Interviewer: How do you grip a surface where long, charged side chains are mixed with polar groups and scattered greasy ones? That is the problem posed by this Bacillus protein, which contains a Ger(x)C family spore germination C-terminal domain.

The target is: MIEKPKITISPIMSSKPILFNIRVEVQAGINEKIKEISDKELITKTEDIIKLEILKSFEKGIEINADIYKLGESLYRQNPRKWKEEVKTDSFYLNEHSIKNLKVKVNLVNSGKLKNQDGS

The starting minibinder is: SRKKYLINYLEKTYPQNKKRVKSFVKKNNLDEEDEEMLEIQLDIIKEFVEDFVDDDDDDDDDDDEDELWEMITEQMENLRYLMEEILKRKRRR

Modelled complex:
């Protein structure tokens, strides 16, 4: 089970055009034992999968001229004056390079495993 | 090393920067918008540093370490940029 992700979007205020660093943190519960691989290996594979899905979805959004992760809104919330300047001068735009760095952090939580042991 | 520097950041530099921001807000009579902007930046820096310190326990020397280091330094530069932007605006008035 993957809980709702925590997403931190950080504009690089000095970049032109504005680029974004993104951090995604996910708490993933496992309801069953996964004995064939280590927790570290499971975490790494899950982080890679999520990172690729985020980048793929962002690129599809760009193709239809949609800011699906609301990077512009994040800039407005973090520096409203900079946002207004970028809009006024038609300088804000997104493309396939707008996400400069993407870090995905997956945390495995075993609380469901303990509940399964107790039964009902 | 980067990890040692960032552990020191969490223990010493981050609390100092929180105090510096509070003093900066009071000294310059900043409104809630400017104060929140600076505090959000501090929180983002701390979050990225915590990721670096936690993830680097496995002694891996891959590209992920370099990317996160770059993210951290860019966010530290953002804090300086924002404080300077505020000062320039206030001096013009």
């Amino acid at each position: 089970m993957i809980e709702k992700p925590k997403i931190t979007i950080s504009p690089i205020m000095s970049s032109k055009p504005i680029l974004f660093n993104i951090r995604v943190e996910v708490q993933a519960g496992i309801n069953e034992k996964i004995k064939e691989i280590s927790d570290k290996e499971l975490i790494t594979k899950t982080e890679d999968i999520i990172k690729l899905e985020i980048l793929k979805s962002f690129e599809k959004g760009i193709e239809i001229n949609a800011d699906i992760y609301k990077l512009g809104e994040s800039l407005y919330r973090q520096n409203p004056r900079k946002w207004k300047e970028e809009v006024k001068t038609d300088s804000f735009y997104l493309n396939e390079h707008s996400i400069k760095n993407l870090k995905v952090k997956v945390n495995l939580v075993n609380s469901g495993k303990l509940k399964n042991q107790d039964g009902s | 090393s980067r990890k040692k520097y960032l552990i020191n950041y969490l223990e010493k530099t981050y609390p100092q920067n929180k105090k510096r921001v509070k003093s900066f807000v009071k000294k310059n009579n900043l409104d809630e918008e400017d104060e929140e902007m600076l505090e959000i930046q501090l929180d983002i820096i701390k979050e990225f540093v915590e990721d670096f310190v936690d993830d680097d326990d496995d002694d891996d020397d891959d590209d992920d370490e370099d990317e996160l280091w770059e993210m951290i330094t860019e966010q530290m530069e953002n804090l300086r940029y924002l404080m300077e932007e505020i000062l320039k605006r206030k001096r013009r008035r």

Designer: Its second and third helices lie against the target's strands and the stretch around target Q78 to R81. Every structure and outcome here is a computed estimate, not a measurement. Each step mutates the binder's best version so far, the baseline.

Interviewer: For binding, is Q75E with N78F an improvement or a regression?

Designer: A large predicted regression, with no reliable pose. On the third helix, binder Q75 hydrogen-bonds to target S10, and binder N78 to the backbone of target P11 and M13. Phenylalanine cannot make those backbone bonds, though either mutation could be responsible.

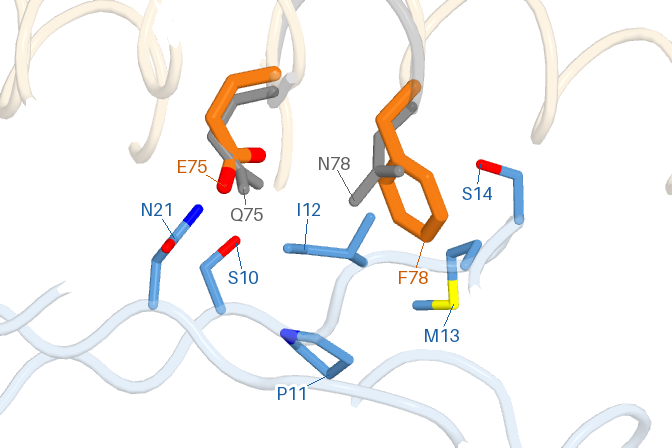
N78F and Q75E overlaid on the earlier pose near target S10, P11 and M13, with old side chains gray, new ones orange and target residues blue. Throughout, dashed lines are the polar contacts of just the one model drawn; the description keeps to bonds found in a majority of the models.

Interviewer: Do D58S and E70N leave the target bound more firmly?

Designer: Yes, more firmly in the prediction, so both are kept. Binder D58, in a loop, and E70, on the third helix, give up salt bridges to target K40 and K100, and their replacements make no lasting contact. Binder Q41 gains a hydrogen bond to target Q78, but the contacts don't really explain the improvement.

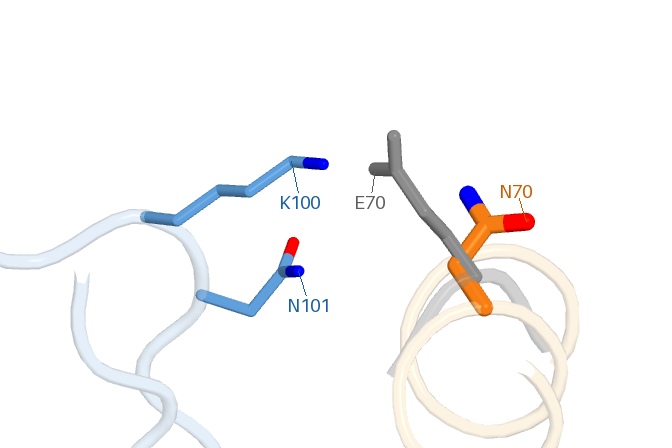
E70N beside target K100 and N101.

Interviewer: Is the E67F, E74Q variant predicted to bind more strongly?

Designer: Yes, it appears stronger, and becomes the baseline. Binder E67 only grazes the target, whereas F67 settles against target I22, R23 and N101 to K103 as the pose shifts. Binder Q74 trades bonds with target N21 and K100 for packing on I12. The ring plausibly suits the greasy stems of arginine and lysine, though neither mutation is tested alone.

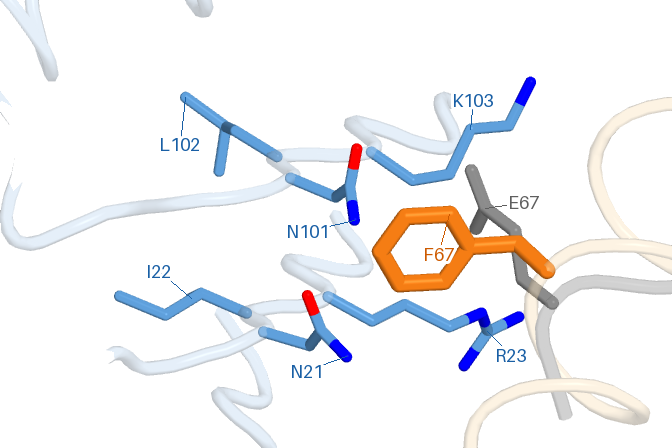
E67F among target I22, R23 and N101 to K103, with the old binder overlaid on the new pose.

Interviewer: Do I44Q, F67Y and L68D together gain affinity?

Designer: No, predicted affinity falls sharply. In a shifted pose, binder Y67 keeps only target K103 from the phenylalanine's patch. Binder D68 leaves target R23 for a salt bridge with K103, and binder Q44, on the second helix, replaces packing with hydrogen bonds to target Q78 and the I9 backbone. These polar contacts seem poor compensation for lost packing.

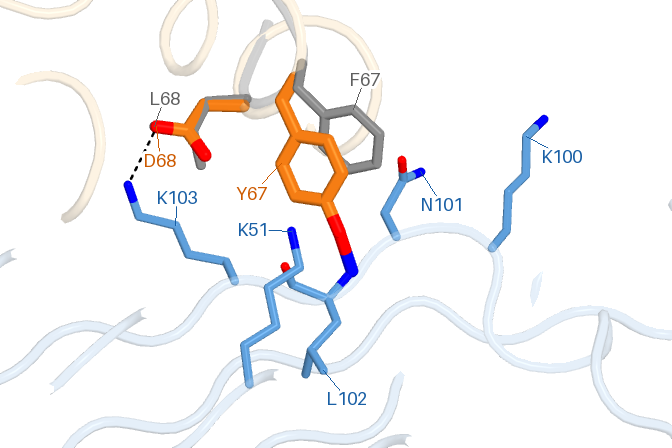
F67Y and L68D near target N101 to K103, with the old binder overlaid on the new pose.

Interviewer: Are F48Y, D63N and N78D an advance or a setback?

Designer: A predicted setback. Binder Y48 and N63 add hydrogen bonds to target S10 and K103, but binder D78 holds only the M13 backbone, losing P11. Aspartate lacks asparagine's hydrogen-bond donor, which may matter here.

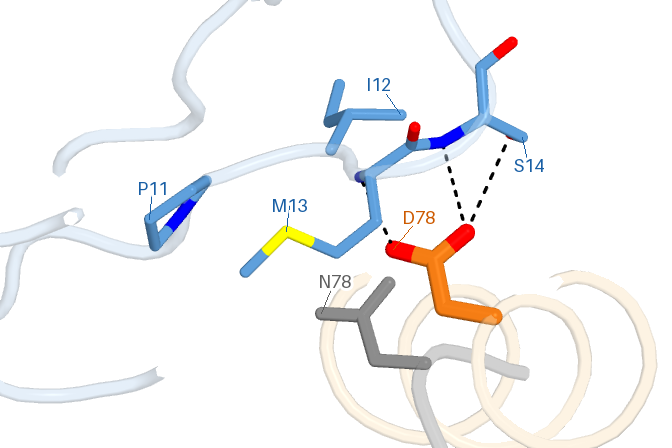
N78D beside target P11 to S14.

Interviewer: Would I44M with M71R tighten the hold?

Designer: No, the modelled hold loosens. Binder M44 rests on target Q78 as the isoleucine does. But binder M71 lies across target T8, S10, N21 and R23, and arginine loses that packing while bringing a positive charge near R23. That is the likelier cause.

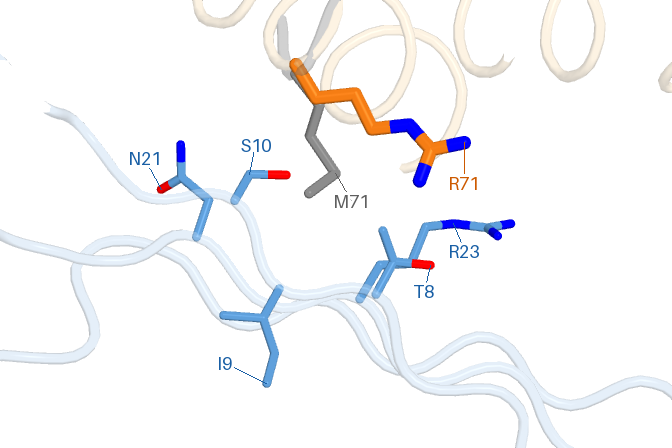
M71R near target T8, S10, N21 and R23.

Interviewer: Should we expect stronger binding from I40Y, D54N and L68M?

Designer: Yes, it appears stronger, and all three carry forward. Binder I40, on the second helix, hardly reaches the target, while Y40 covers target N79, P80 and R81. Binder M68 keeps the contact with target R23, and binder position 54 stays unengaged. Binder M37 and M71 also gain backbone hydrogen bonds. The ring's reach may help, but its share isn't isolated.

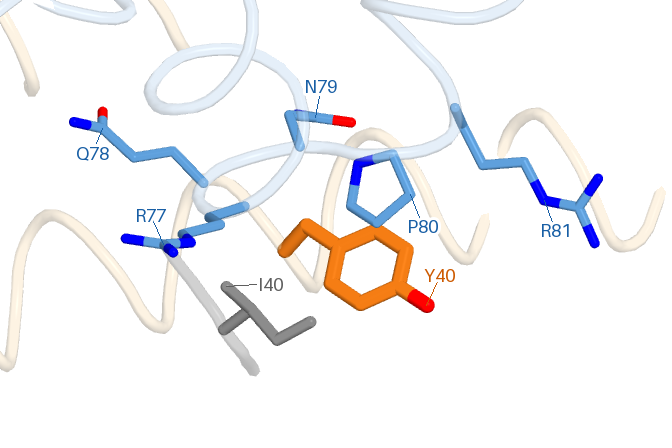
I40Y beside target R77 to R81.

Interviewer: Does affinity rise with Y40L and F48L?

Designer: No, computed affinity drops. Binder L40 contacts target Q78 instead of N79 to R81. Binder F48 rests on target T8 and S10, whereas leucine just brushes T8. Both smaller side chains cover less, a plausible cost.

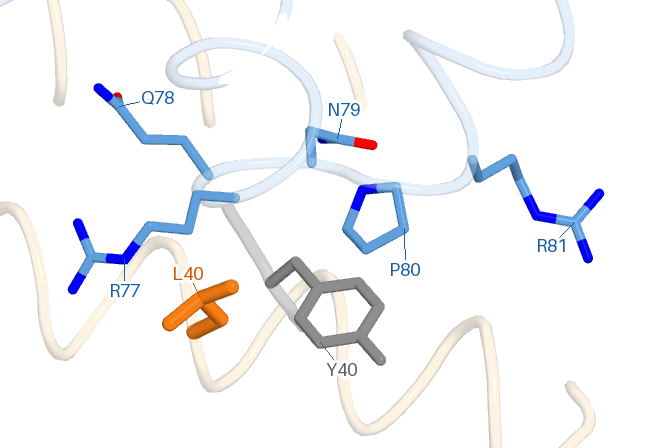
Y40L beside target R77 to R81.

Interviewer: Improvement or regression for D57E, D64M and Q75M?

Designer: A predicted regression, with a shifted pose. Binder M64 still lies against target K103 and K105 but loses the aspartate's salt bridge to R23. Binder M75 swaps a hydrogen bond to target Q78 for packing on S10. Binder E57 moves loop charge away from target E25, but that apparently cannot offset the lost bonds.

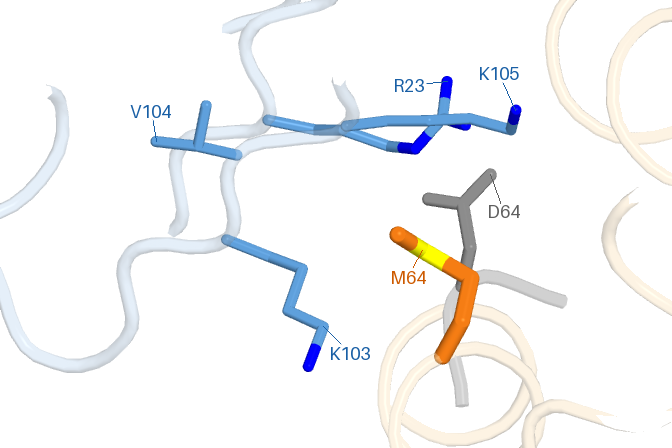
D64M near target R23, K103 and K105.

Interviewer: Is the target held more firmly with Q75I, N78W and Y81H?

Designer: No, far less firmly by prediction, and no dependable pose emerges. The baseline uses these residues to bond with target Q78 and the P11 and M13 backbone, and to cover M13 and S14. Bulky tryptophan may not fit where the small amide does.

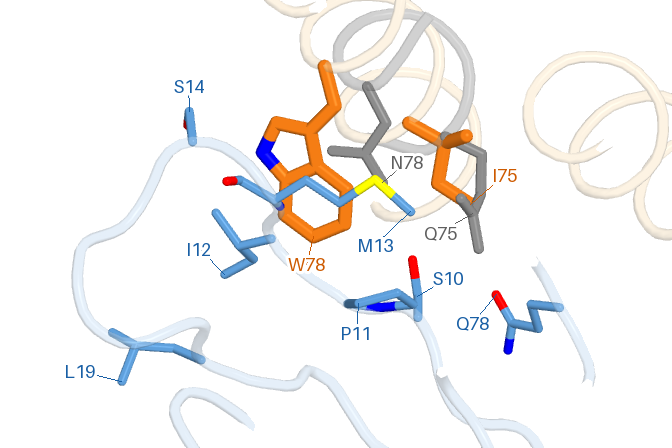
N78W and Q75I overlaid on the earlier pose near target S10 to S14 and Q78.

Interviewer: Is Y40V with Q41N predicted to bind more strongly?

Designer: No, it appears comparable, so the baseline stays. Binder V40 touches target R77 instead of N79 to R81. Binder N41 packs against target Q78 and bonds to its backbone, where the glutamine makes little contact. That may compensate, so the tyrosine looks replaceable in the right company.

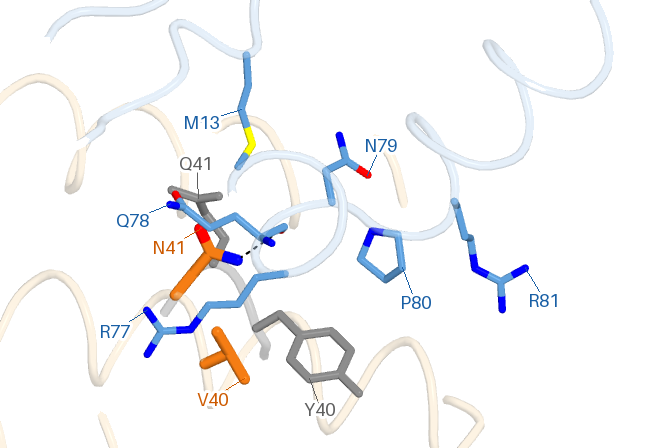
Y40V and Q41N near target R77 to R81.

Interviewer: Are Y40Q and D64W affinity-raising mutations?

Designer: No, together they greatly reduce predicted affinity. Binder Q40 trades the ring's packing for a hydrogen bond to the target R77 backbone. Binder W64 spreads over target R23, E25, K103 and K105, but the R23 salt bridge from this position goes, as does binder D61's to target K103. Bulk may be a poor substitute for charge here.

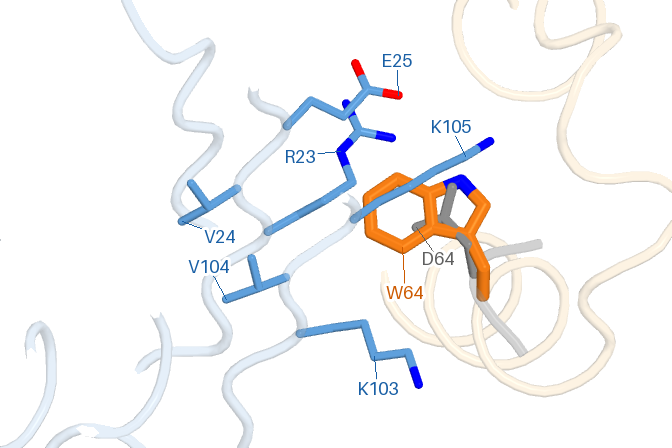
D64W among target R23, E25, K103 and K105.

Interviewer: Do Y81E and L82R come out ahead or behind?

Designer: Far behind in the prediction. Binder Y81 and L82, late in the third helix, both lie against target M13. Glutamate scarcely reaches it, and arginine moves to target N79, near the like charge of R81. That greasy methionine probably prefers nonpolar neighbours.

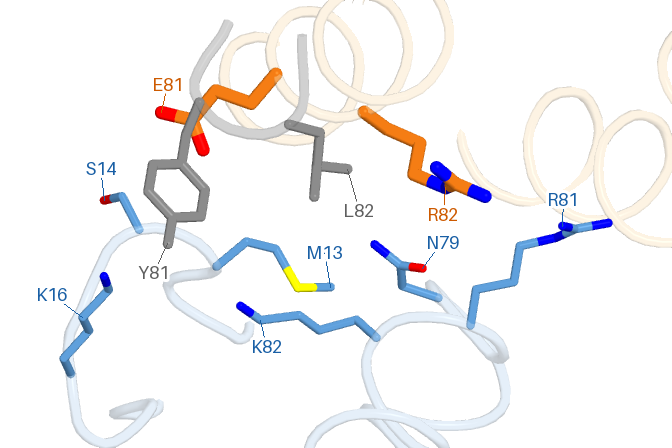
Y81E and L82R near target M13, N79 and R81.

Interviewer: Do M37D and D64Q make the grip firmer?

Designer: No, the modelled grip weakens. Binder D37 forms a salt bridge with target R81, but loses the methionine's packing on R81 and K82 and its backbone bond to N79. Binder Y40 slips off its patch too. Binder Q64 hydrogen-bonds to target R23 and the V104 backbone but cannot form a salt bridge. Either change could cost.

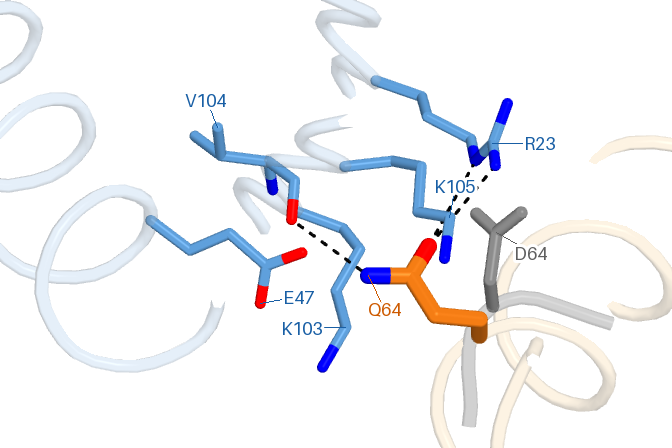
D64Q near target R23 and K103 to K105.

Interviewer: Is stronger binding expected from M68F with L82K?

Designer: No, it appears much weaker. Binder F68 still rests on target R23, while binder K82 leaves target M13 and K82 for Q78 and N79. As with arginine, a positive charge at binder position 82 accompanies lost packing, making it the likelier culprit.

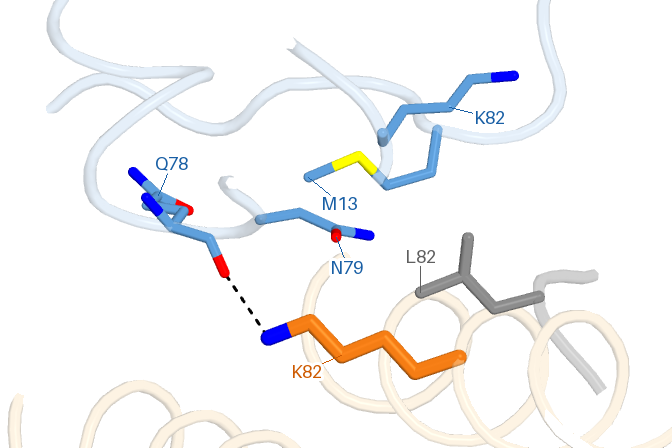
L82K near target M13, Q78, N79 and K82.

Interviewer: Is there an affinity gain from Y40I, Q75L and N78M?

Designer: No, a large predicted loss, without a trustworthy pose. The ring against target N79 to R81 goes, along with the amides that bond to target Q78, P11 and M13. Every variant replacing binder Q75 and N78 together loses its pose, suggesting that this pair helps position the helix.

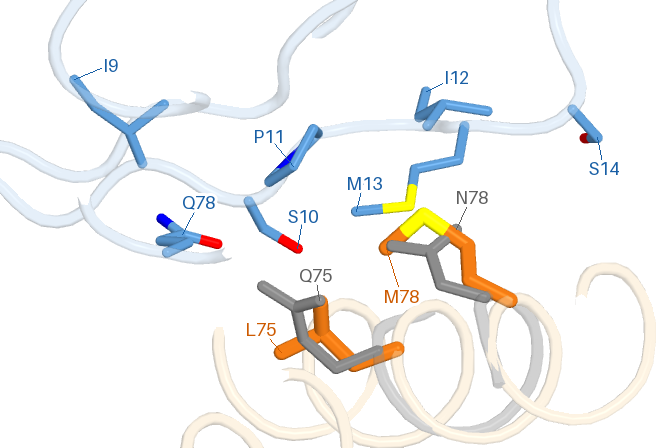
N78M and Q75L overlaid on the earlier pose near target S10 to S14 and Q78.

Interviewer: Which design is best overall?

Designer: The one carrying I40Y, D54N, D58S, E67F, L68M, E70N and E74Q. It is predicted to bind far better than the start, with a confidently modelled interface.

Its sequence is: SRKKYLINYLEKTYPQNKKRVKSFVKKNNLDEEDEEMLEYQLDIIKEFVEDFVNDDDSDDDDDDEDFMWNMITQQMENLRYLMEEILKRKRRR

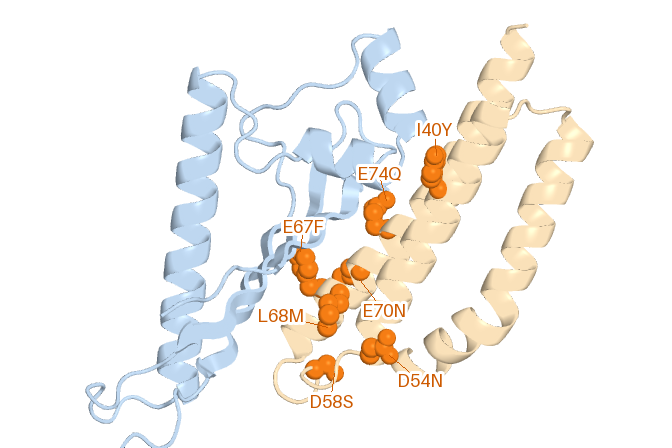
The final complex, with the target pale blue, the binder pale orange and the side chains changed from the start as orange spheres.

Interviewer: So what does this target want from a binder?

Designer: Mutations come in groups, so single positions remain inferences. The predictions favor nonpolar packing on the target's strands from binder F48, F67, M68 and M71, and on target M13 from binder Y81 and L82. Binder M37, Y40 and I44 cover target Q78 to K82, although valine serves at 40 alongside N41. They also favor amides at binder 75 and 78, and aspartate at binder 64, facing target R23.

They disfavor replacing both amides, putting positive charge at binder 71 or 82, and giving up broad packing merely to add a salt bridge.